The binder covers a patch of adenylyl-sulfate kinase from Paenibacillaceae where helices, a strand and adjoining loops present nonpolar side chains among polar and charged ones. It is a helical minibinder of 66 residues. All structures and binding outcomes here are computed, not measured.

Target sequence: MTIQSILTIESSRKRYVSMNQMIWLTGLSGSGKSTLAEELKNHIENCYILDGDTLRRGINQDLQFSEEDRLEVGRRIGEIGKILLDANLNVIVASISPYRSTRDKVRSLIGDSYKEVYVQCPLEVCEERDPKGLYKQARAGQIKHFTGIDSPYEEPISPDVIVETDKFSLDECVSKILQHTSAMGRK

Starting binder: QDEDEDEEQKAQRKANLERAKKKLSDYIRERLKARGGDSPEAFKPFEPYIDILFDLDRQIAEIDAQ

At the outset, binder helix 1 lies against target I83, D86 and A87 and the loop residues N46, N88 and L89. Binder helix 3 meets target Y48, I59 and I80. Every substitution is in the binder, and each mutant is built from and compared with the reference, the best design so far.

## Mutant 1: Y27P

Problem: Binder Y27, in helix 1, rests against target I83. After Y27P, is the binder predicted to attach better than before?

Solution: No, it is predicted to attach far less well, and no reliable bound arrangement emerges. Proline removes the aromatic ring and cannot donate a backbone hydrogen bond, so it probably disrupts both the contact and the helix.

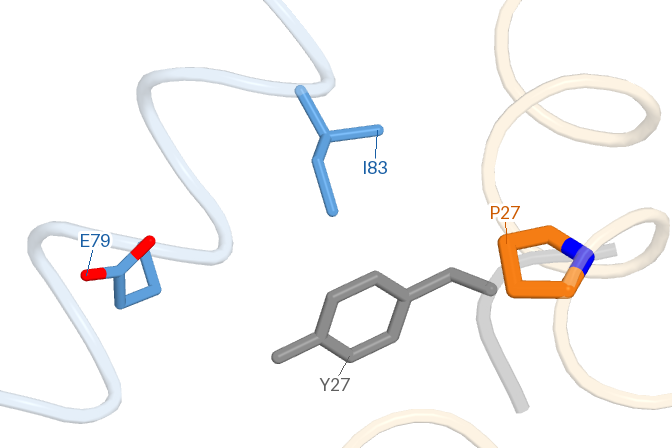
Y27P near target E79 and I83, with the old side chain gray, the new one orange and target residues blue. Dashes in these pictures mark polar contacts in a single prediction; the text counts only contacts that most of the models share.

## Mutant 2: Q12F/L24R/P45R

Problem: In binder helix 1, Q12 grazes target N46 and N88, and L24 sits against target I83. The binder's loop residue P45 brushes target R76. Consider Q12F/L24R/P45R. Does it raise, lower or preserve binding?

Solution: It sharply lowers predicted binding, and the binder cannot be placed with confidence. Putting a charge against nonpolar target I83 through L24R is a plausible cause, but the three effects cannot be separated.

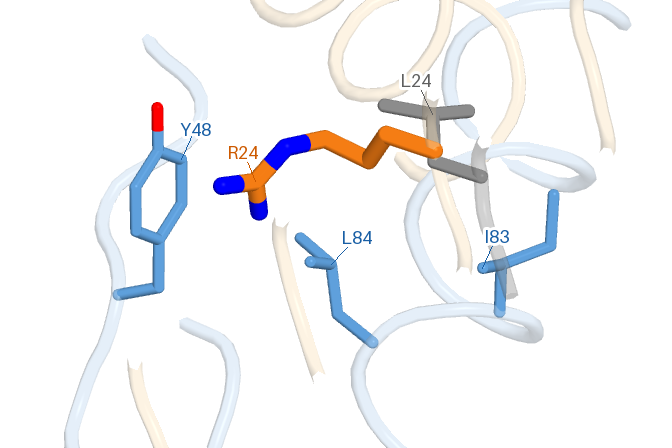
L24R overlaid on the earlier design's pose, with target Y48, I83 and L84.

## Mutant 3: K44R

Problem: Binder K44, in helix 2, has no lasting contact with the target. Is K44R a help, a hindrance or neither?

Solution: Neither, really, in the prediction. Arginine keeps the positive charge and only skims target I59, apparently too little to matter.

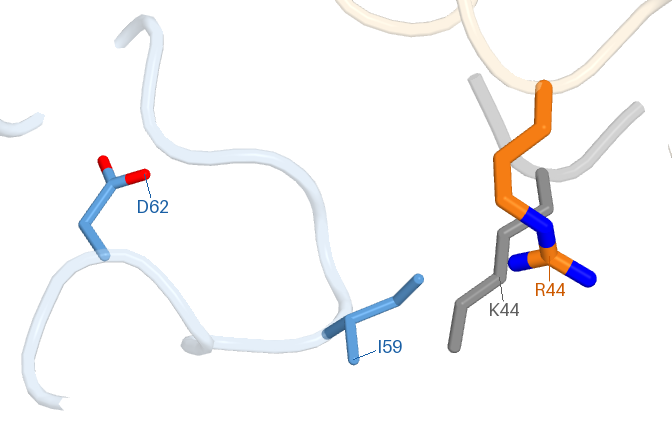
K44R with target I59 and D62.

## Mutant 4: R19F

Problem: Binder R19, in helix 1, lies against target A87 and hydrogen-bonds to its backbone. Does the R19F mutant bind more tightly or more loosely than the reference?

Solution: More loosely, as modelled. Phenylalanine still touches target A87, but its ring cannot supply the hydrogen bond, which may explain the decline.

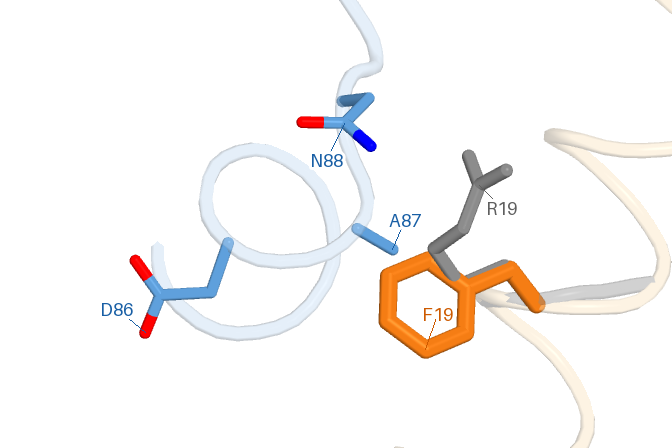
R19F with target D86, A87 and N88, the old binder overlaid on the new pose.

## Mutant 5: N16S/P48K/Y49S

Problem: Binder N16, in helix 1, hydrogen-bonds to target N46 and the N88 backbone while touching N88 and L89. In binder helix 3, P48 meets target I59 and Y49 meets target I80. After N16S/P48K/Y49S, does the binder bind more or less avidly?

Solution: Far less avidly, the prediction suggests, and the binder shifts. Its S16 still hydrogen-bonds to the target loops, but its S49 hardly reaches target I80. Binder K48 meets target L55 and R56, close to positively charged R57. Binder R31 gains a salt bridge to target E79 but also approaches target R75. Charge repulsion and lost aromatic packing may both contribute.

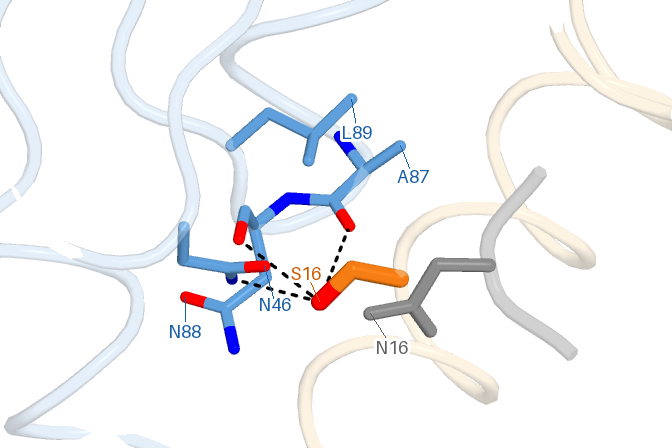
N16S with target N46, A87, N88 and L89.

## Mutant 6: I52Y

Problem: Binder I52, in helix 3, nestles against target Y48 and I80. Does I52Y compromise recognition of the target?

Solution: Yes, predicted recognition is compromised. The tyrosine reaches target Y48, L50, T54 and L55 and hydrogen-bonds to the D51 backbone. However, the binder moves, its N16 loses the hydrogen bond to target N46, and its R35 nears the like-charged target R76. The ring seems too bulky to fit without disturbing the rest of the interface.

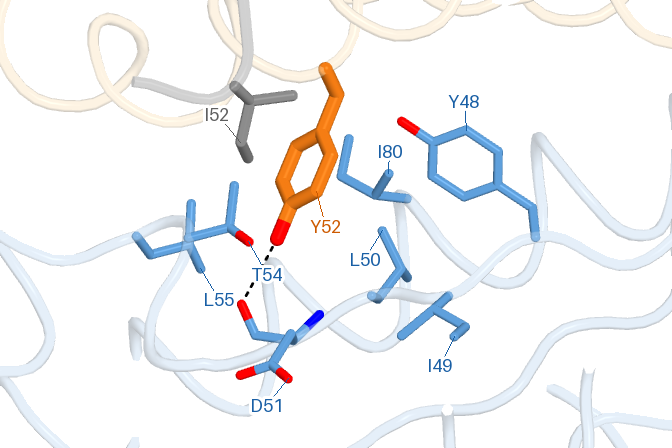
I52Y among target Y48, L50, D51, T54, L55 and I80.

## Mutant 7: N16L

Problem: Binder N16 touches target N88 and L89, with hydrogen bonds to N46 and the N88 backbone. After N16L, does the binder attach better than before?

Solution: Yes, it is predicted to attach better, and this mutant becomes the reference. Leucine gives up those hydrogen bonds and fits against target N46, N88 and L89. Elsewhere, binder Y49 gains contact with target R76 and a hydrogen bond to E79, and binder D51 forms a salt bridge with target R57. Binder R19 loses its hydrogen bond to target A87. Leucine costs less to remove from water than asparagine, which, together with the new contacts, probably outweighs the losses.

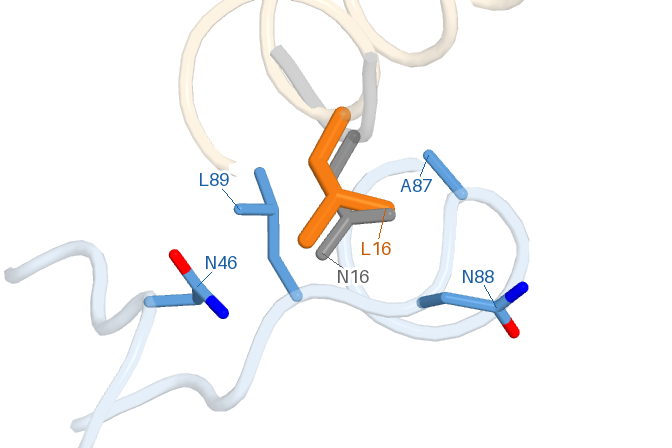
N16L with target N46, A87, N88 and L89.

## Mutant 8: L17Y

Problem: Binder L17, in helix 1, leans on target L89. Consider L17Y. Does it raise, lower or preserve binding?

Solution: It preserves predicted binding, and the reference stays. Tyrosine keeps the contact with target L89 and adds a hydrogen bond to the target's C47 backbone. That bond may merely repay the cost of taking the hydroxyl out of water.

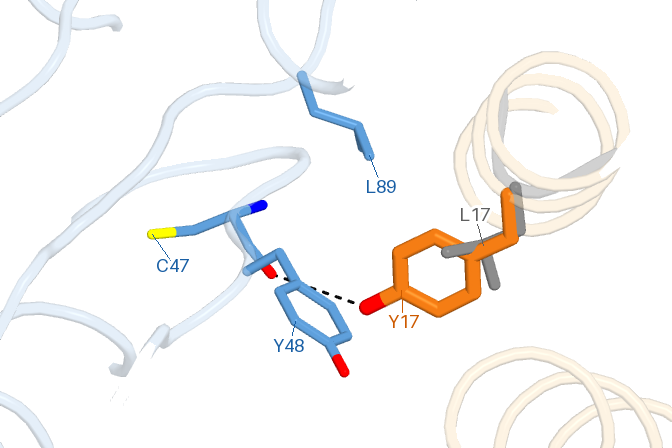
L17Y with target C47, Y48 and L89.

## Mutant 9: P45K

Problem: Binder P45 sits in a loop, just within reach of target R76. What is the verdict on P45K: a help, a hindrance or neither?

Solution: Neither, as computed. Lysine likewise only grazes target R76. Binder D51 loses its salt bridge to target R57, and binder D55 its packing against target Y48, suggesting that neither contact is decisive.

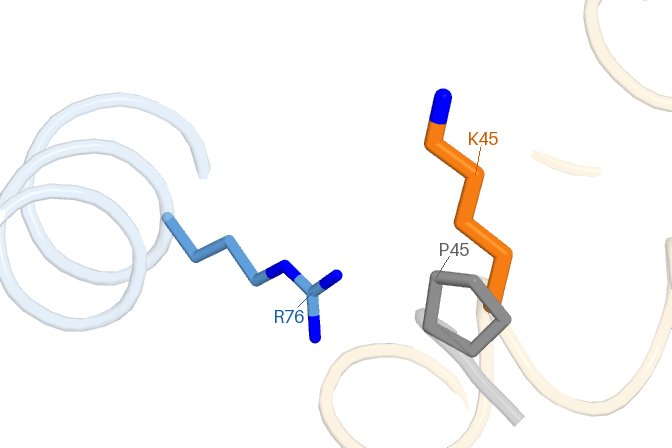
P45K beside target R76.

## Mutant 10: D2N/A20G/I52V

Problem: Binder D2, in a loop, makes no persistent target contact. Binder A20, in helix 1, lightly touches target I83, L84, A87 and L89, while binder I52 now presses against target Y48, L50, L55 and I80. Does D2N/A20G/I52V bind more tightly or more loosely than the reference?

Solution: Neither; it is expected to bind about as well and is not carried forward. Binder N2 stays clear of the target, and binder G20 skims target L84 and A87. The valine retains target Y48 and I80, and binder Q59 also reaches Y48. A smaller side chain at binder position 52 appears tolerable, at least in this combination.

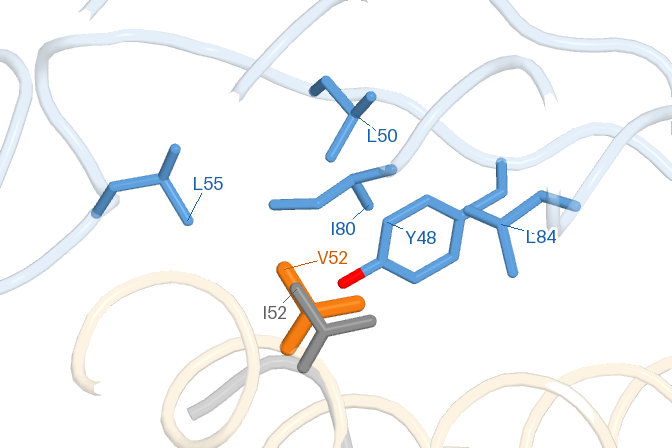
I52V with target Y48, L50, L55, I80 and L84.

## Mutant 11: P45D

Problem: The binder's loop residue P45 makes only glancing contact with target R76. After P45D, does the binder bind more or less avidly?

Solution: Apparently neither; modelled binding looks unchanged. Despite its opposite charge, aspartate scarcely touches target R76. Since lysine is tolerated too, this position is probably too peripheral for charge to count.

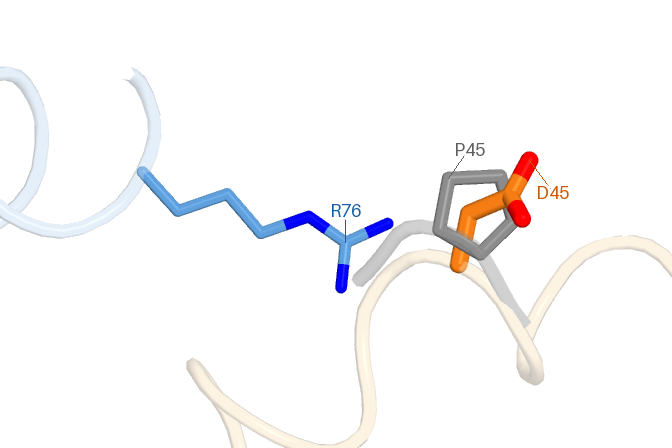
P45D beside target R76.

## Mutant 12: L16F

Problem: Binder L16 lies against target N46, N88 and L89. Does L16F compromise recognition of the target?

Solution: Yes, recognition is predicted to suffer. Phenylalanine touches the same residues, while binder Y49 loses its hydrogen bond to target E79. The larger ring may alter how the binder sits, though the local contacts do not explain the result.

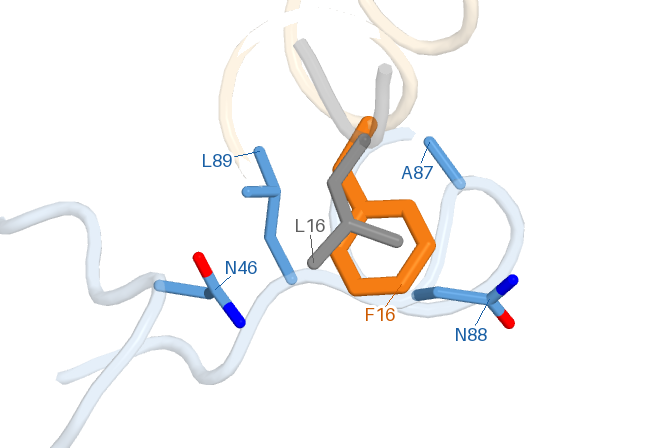
L16F with target N46, A87, N88 and L89.

## Mutant 13: L16K

Problem: L16K puts lysine in place of the same leucine, which meets target N46, N88 and L89. Does the binder attach better than before?

Solution: No, computed attachment is much weaker, with no dependable placement on the target. Burying a charge against these uncharged loop residues is probably too costly.

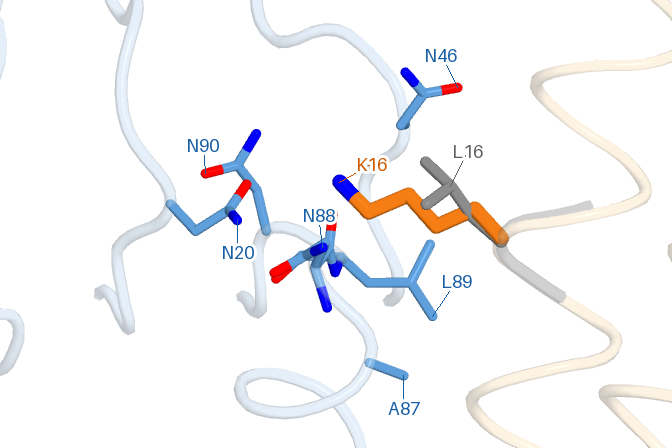
L16K overlaid on the earlier design's pose, with target residues including N46, N88 and L89.

## Mutant 14: L17Y/P48M/I52V

Problem: Binder L17 contacts target L89, binder P48 only brushes target L55, R76 and I80, and binder I52 meets target Y48, L50, L55 and I80. Consider L17Y/P48M/I52V. Does it raise, lower or preserve binding?

Solution: It raises predicted binding, and all three substitutions join N16L in the reference. Binder Y17 hydrogen-bonds to the target's C47 backbone and rests on target Y48 and L89. Binder M48 reaches target L55, V73, R76 and I80, while binder V52 keeps target Y48 and I80.

Flexible methionine may fill a largely nonpolar space that proline leaves open. L17Y alone and I52V in another combination make little predicted difference, but P48M is never tested alone, so the gain belongs to the set.

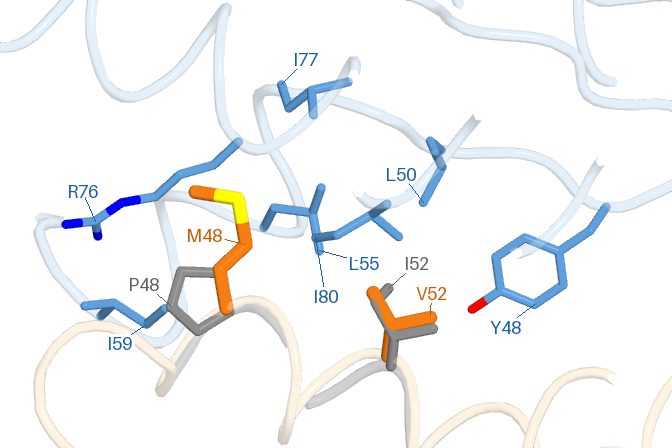
P48M/I52V with target Y48, L50, L55, I59, R76, I77 and I80.

## Mutant 15: Y27P

Problem: Binder Y27 now lies against target E79 and I83 and hydrogen-bonds to E79. In this setting, is Y27P a help, a hindrance or neither?

Solution: A severe hindrance to predicted binding, again leaving no trustworthy model of the complex. The gains elsewhere seem unable to offset the missing tyrosine and a probable distortion of helix 1.

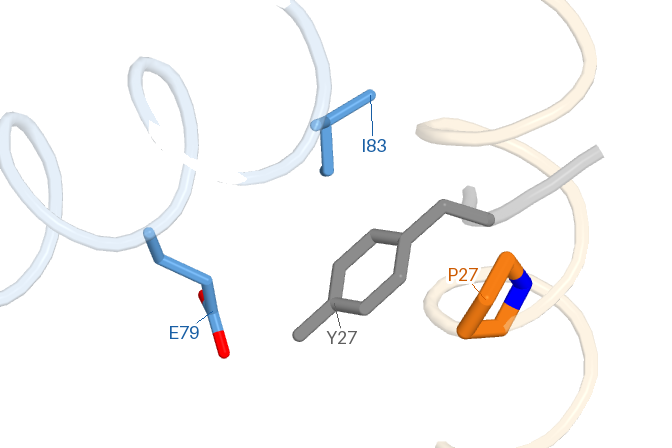
Y27P overlaid on the earlier design's pose, with target E79 and I83.

## Mutant 16: K10R/R13Q/K22A

Problem: In binder helix 1, K10 and K22 have no stable target contact, and R13 grazes target N46. Does K10R/R13Q/K22A bind more tightly or more loosely than the reference?

Solution: Neither; it is predicted to bind about as well, so the reference stays. Binder R10 and A22 remain unengaged, and binder Q13 skims target N46 and C47. These positions probably contribute little to the interface.

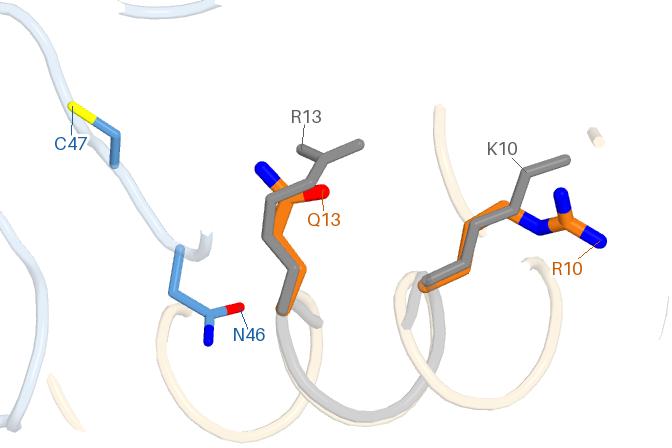
K10R/R13Q with target N46 and C47.

## What the target wants from a binder

The best design overall is N16L/L17Y/P48M/I52V. It is predicted to bind better than the starting binder, and its interface is modelled with confidence.

Final binder: QDEDEDEEQKAQRKALYERAKKKLSDYIRERLKARGGDSPEAFKPFEMYIDVLFDLDRQIAEIDAQ

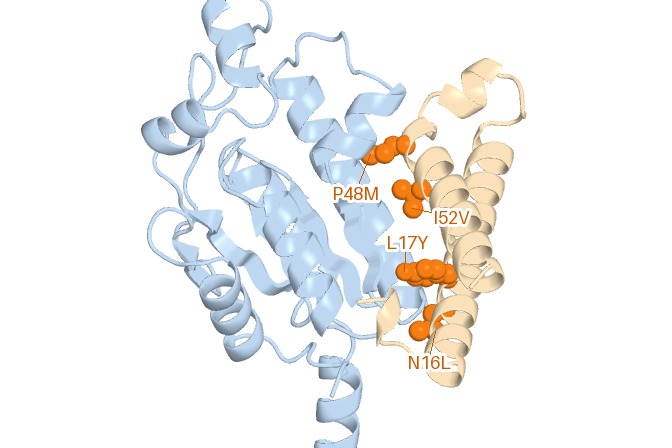
The final complex, with the target pale blue, the binder pale orange and side chains that differ from the start as orange spheres.

On binder helix 1, the predictions favor a medium-sized aliphatic side chain at position 16, where leucine outperforms asparagine, phenylalanine and lysine against target N46, N88 and L89. At binder position 19 they prefer arginine to phenylalanine, probably as a hydrogen-bond donor; in the final model it reaches the target's D86 backbone. Binder L24 and Y27 cover target I83, and binder position 17 accepts leucine or tyrosine beside target L89.

On binder helix 3, they favor nonpolar packing of the right size. The best combination places binder M48 against target L55, V73, R76 and I80, and binder Y49 against target I80 with a hydrogen bond to E79. Binder position 52 suits a compact, branched isoleucine or valine against target Y48, which binder D55 and L56 also engage.

Peripheral binder positions such as 10, 13, 22, 44 and 45 tolerate the substitutions tried without predicted benefit. The predictions argue against proline at binder position 27, aromatic bulk at 16 or 52, and positive charge at 16. Positive charge at 24 or 48 and a small side chain at 49 also look unfavorable, though that evidence comes only from combined substitutions.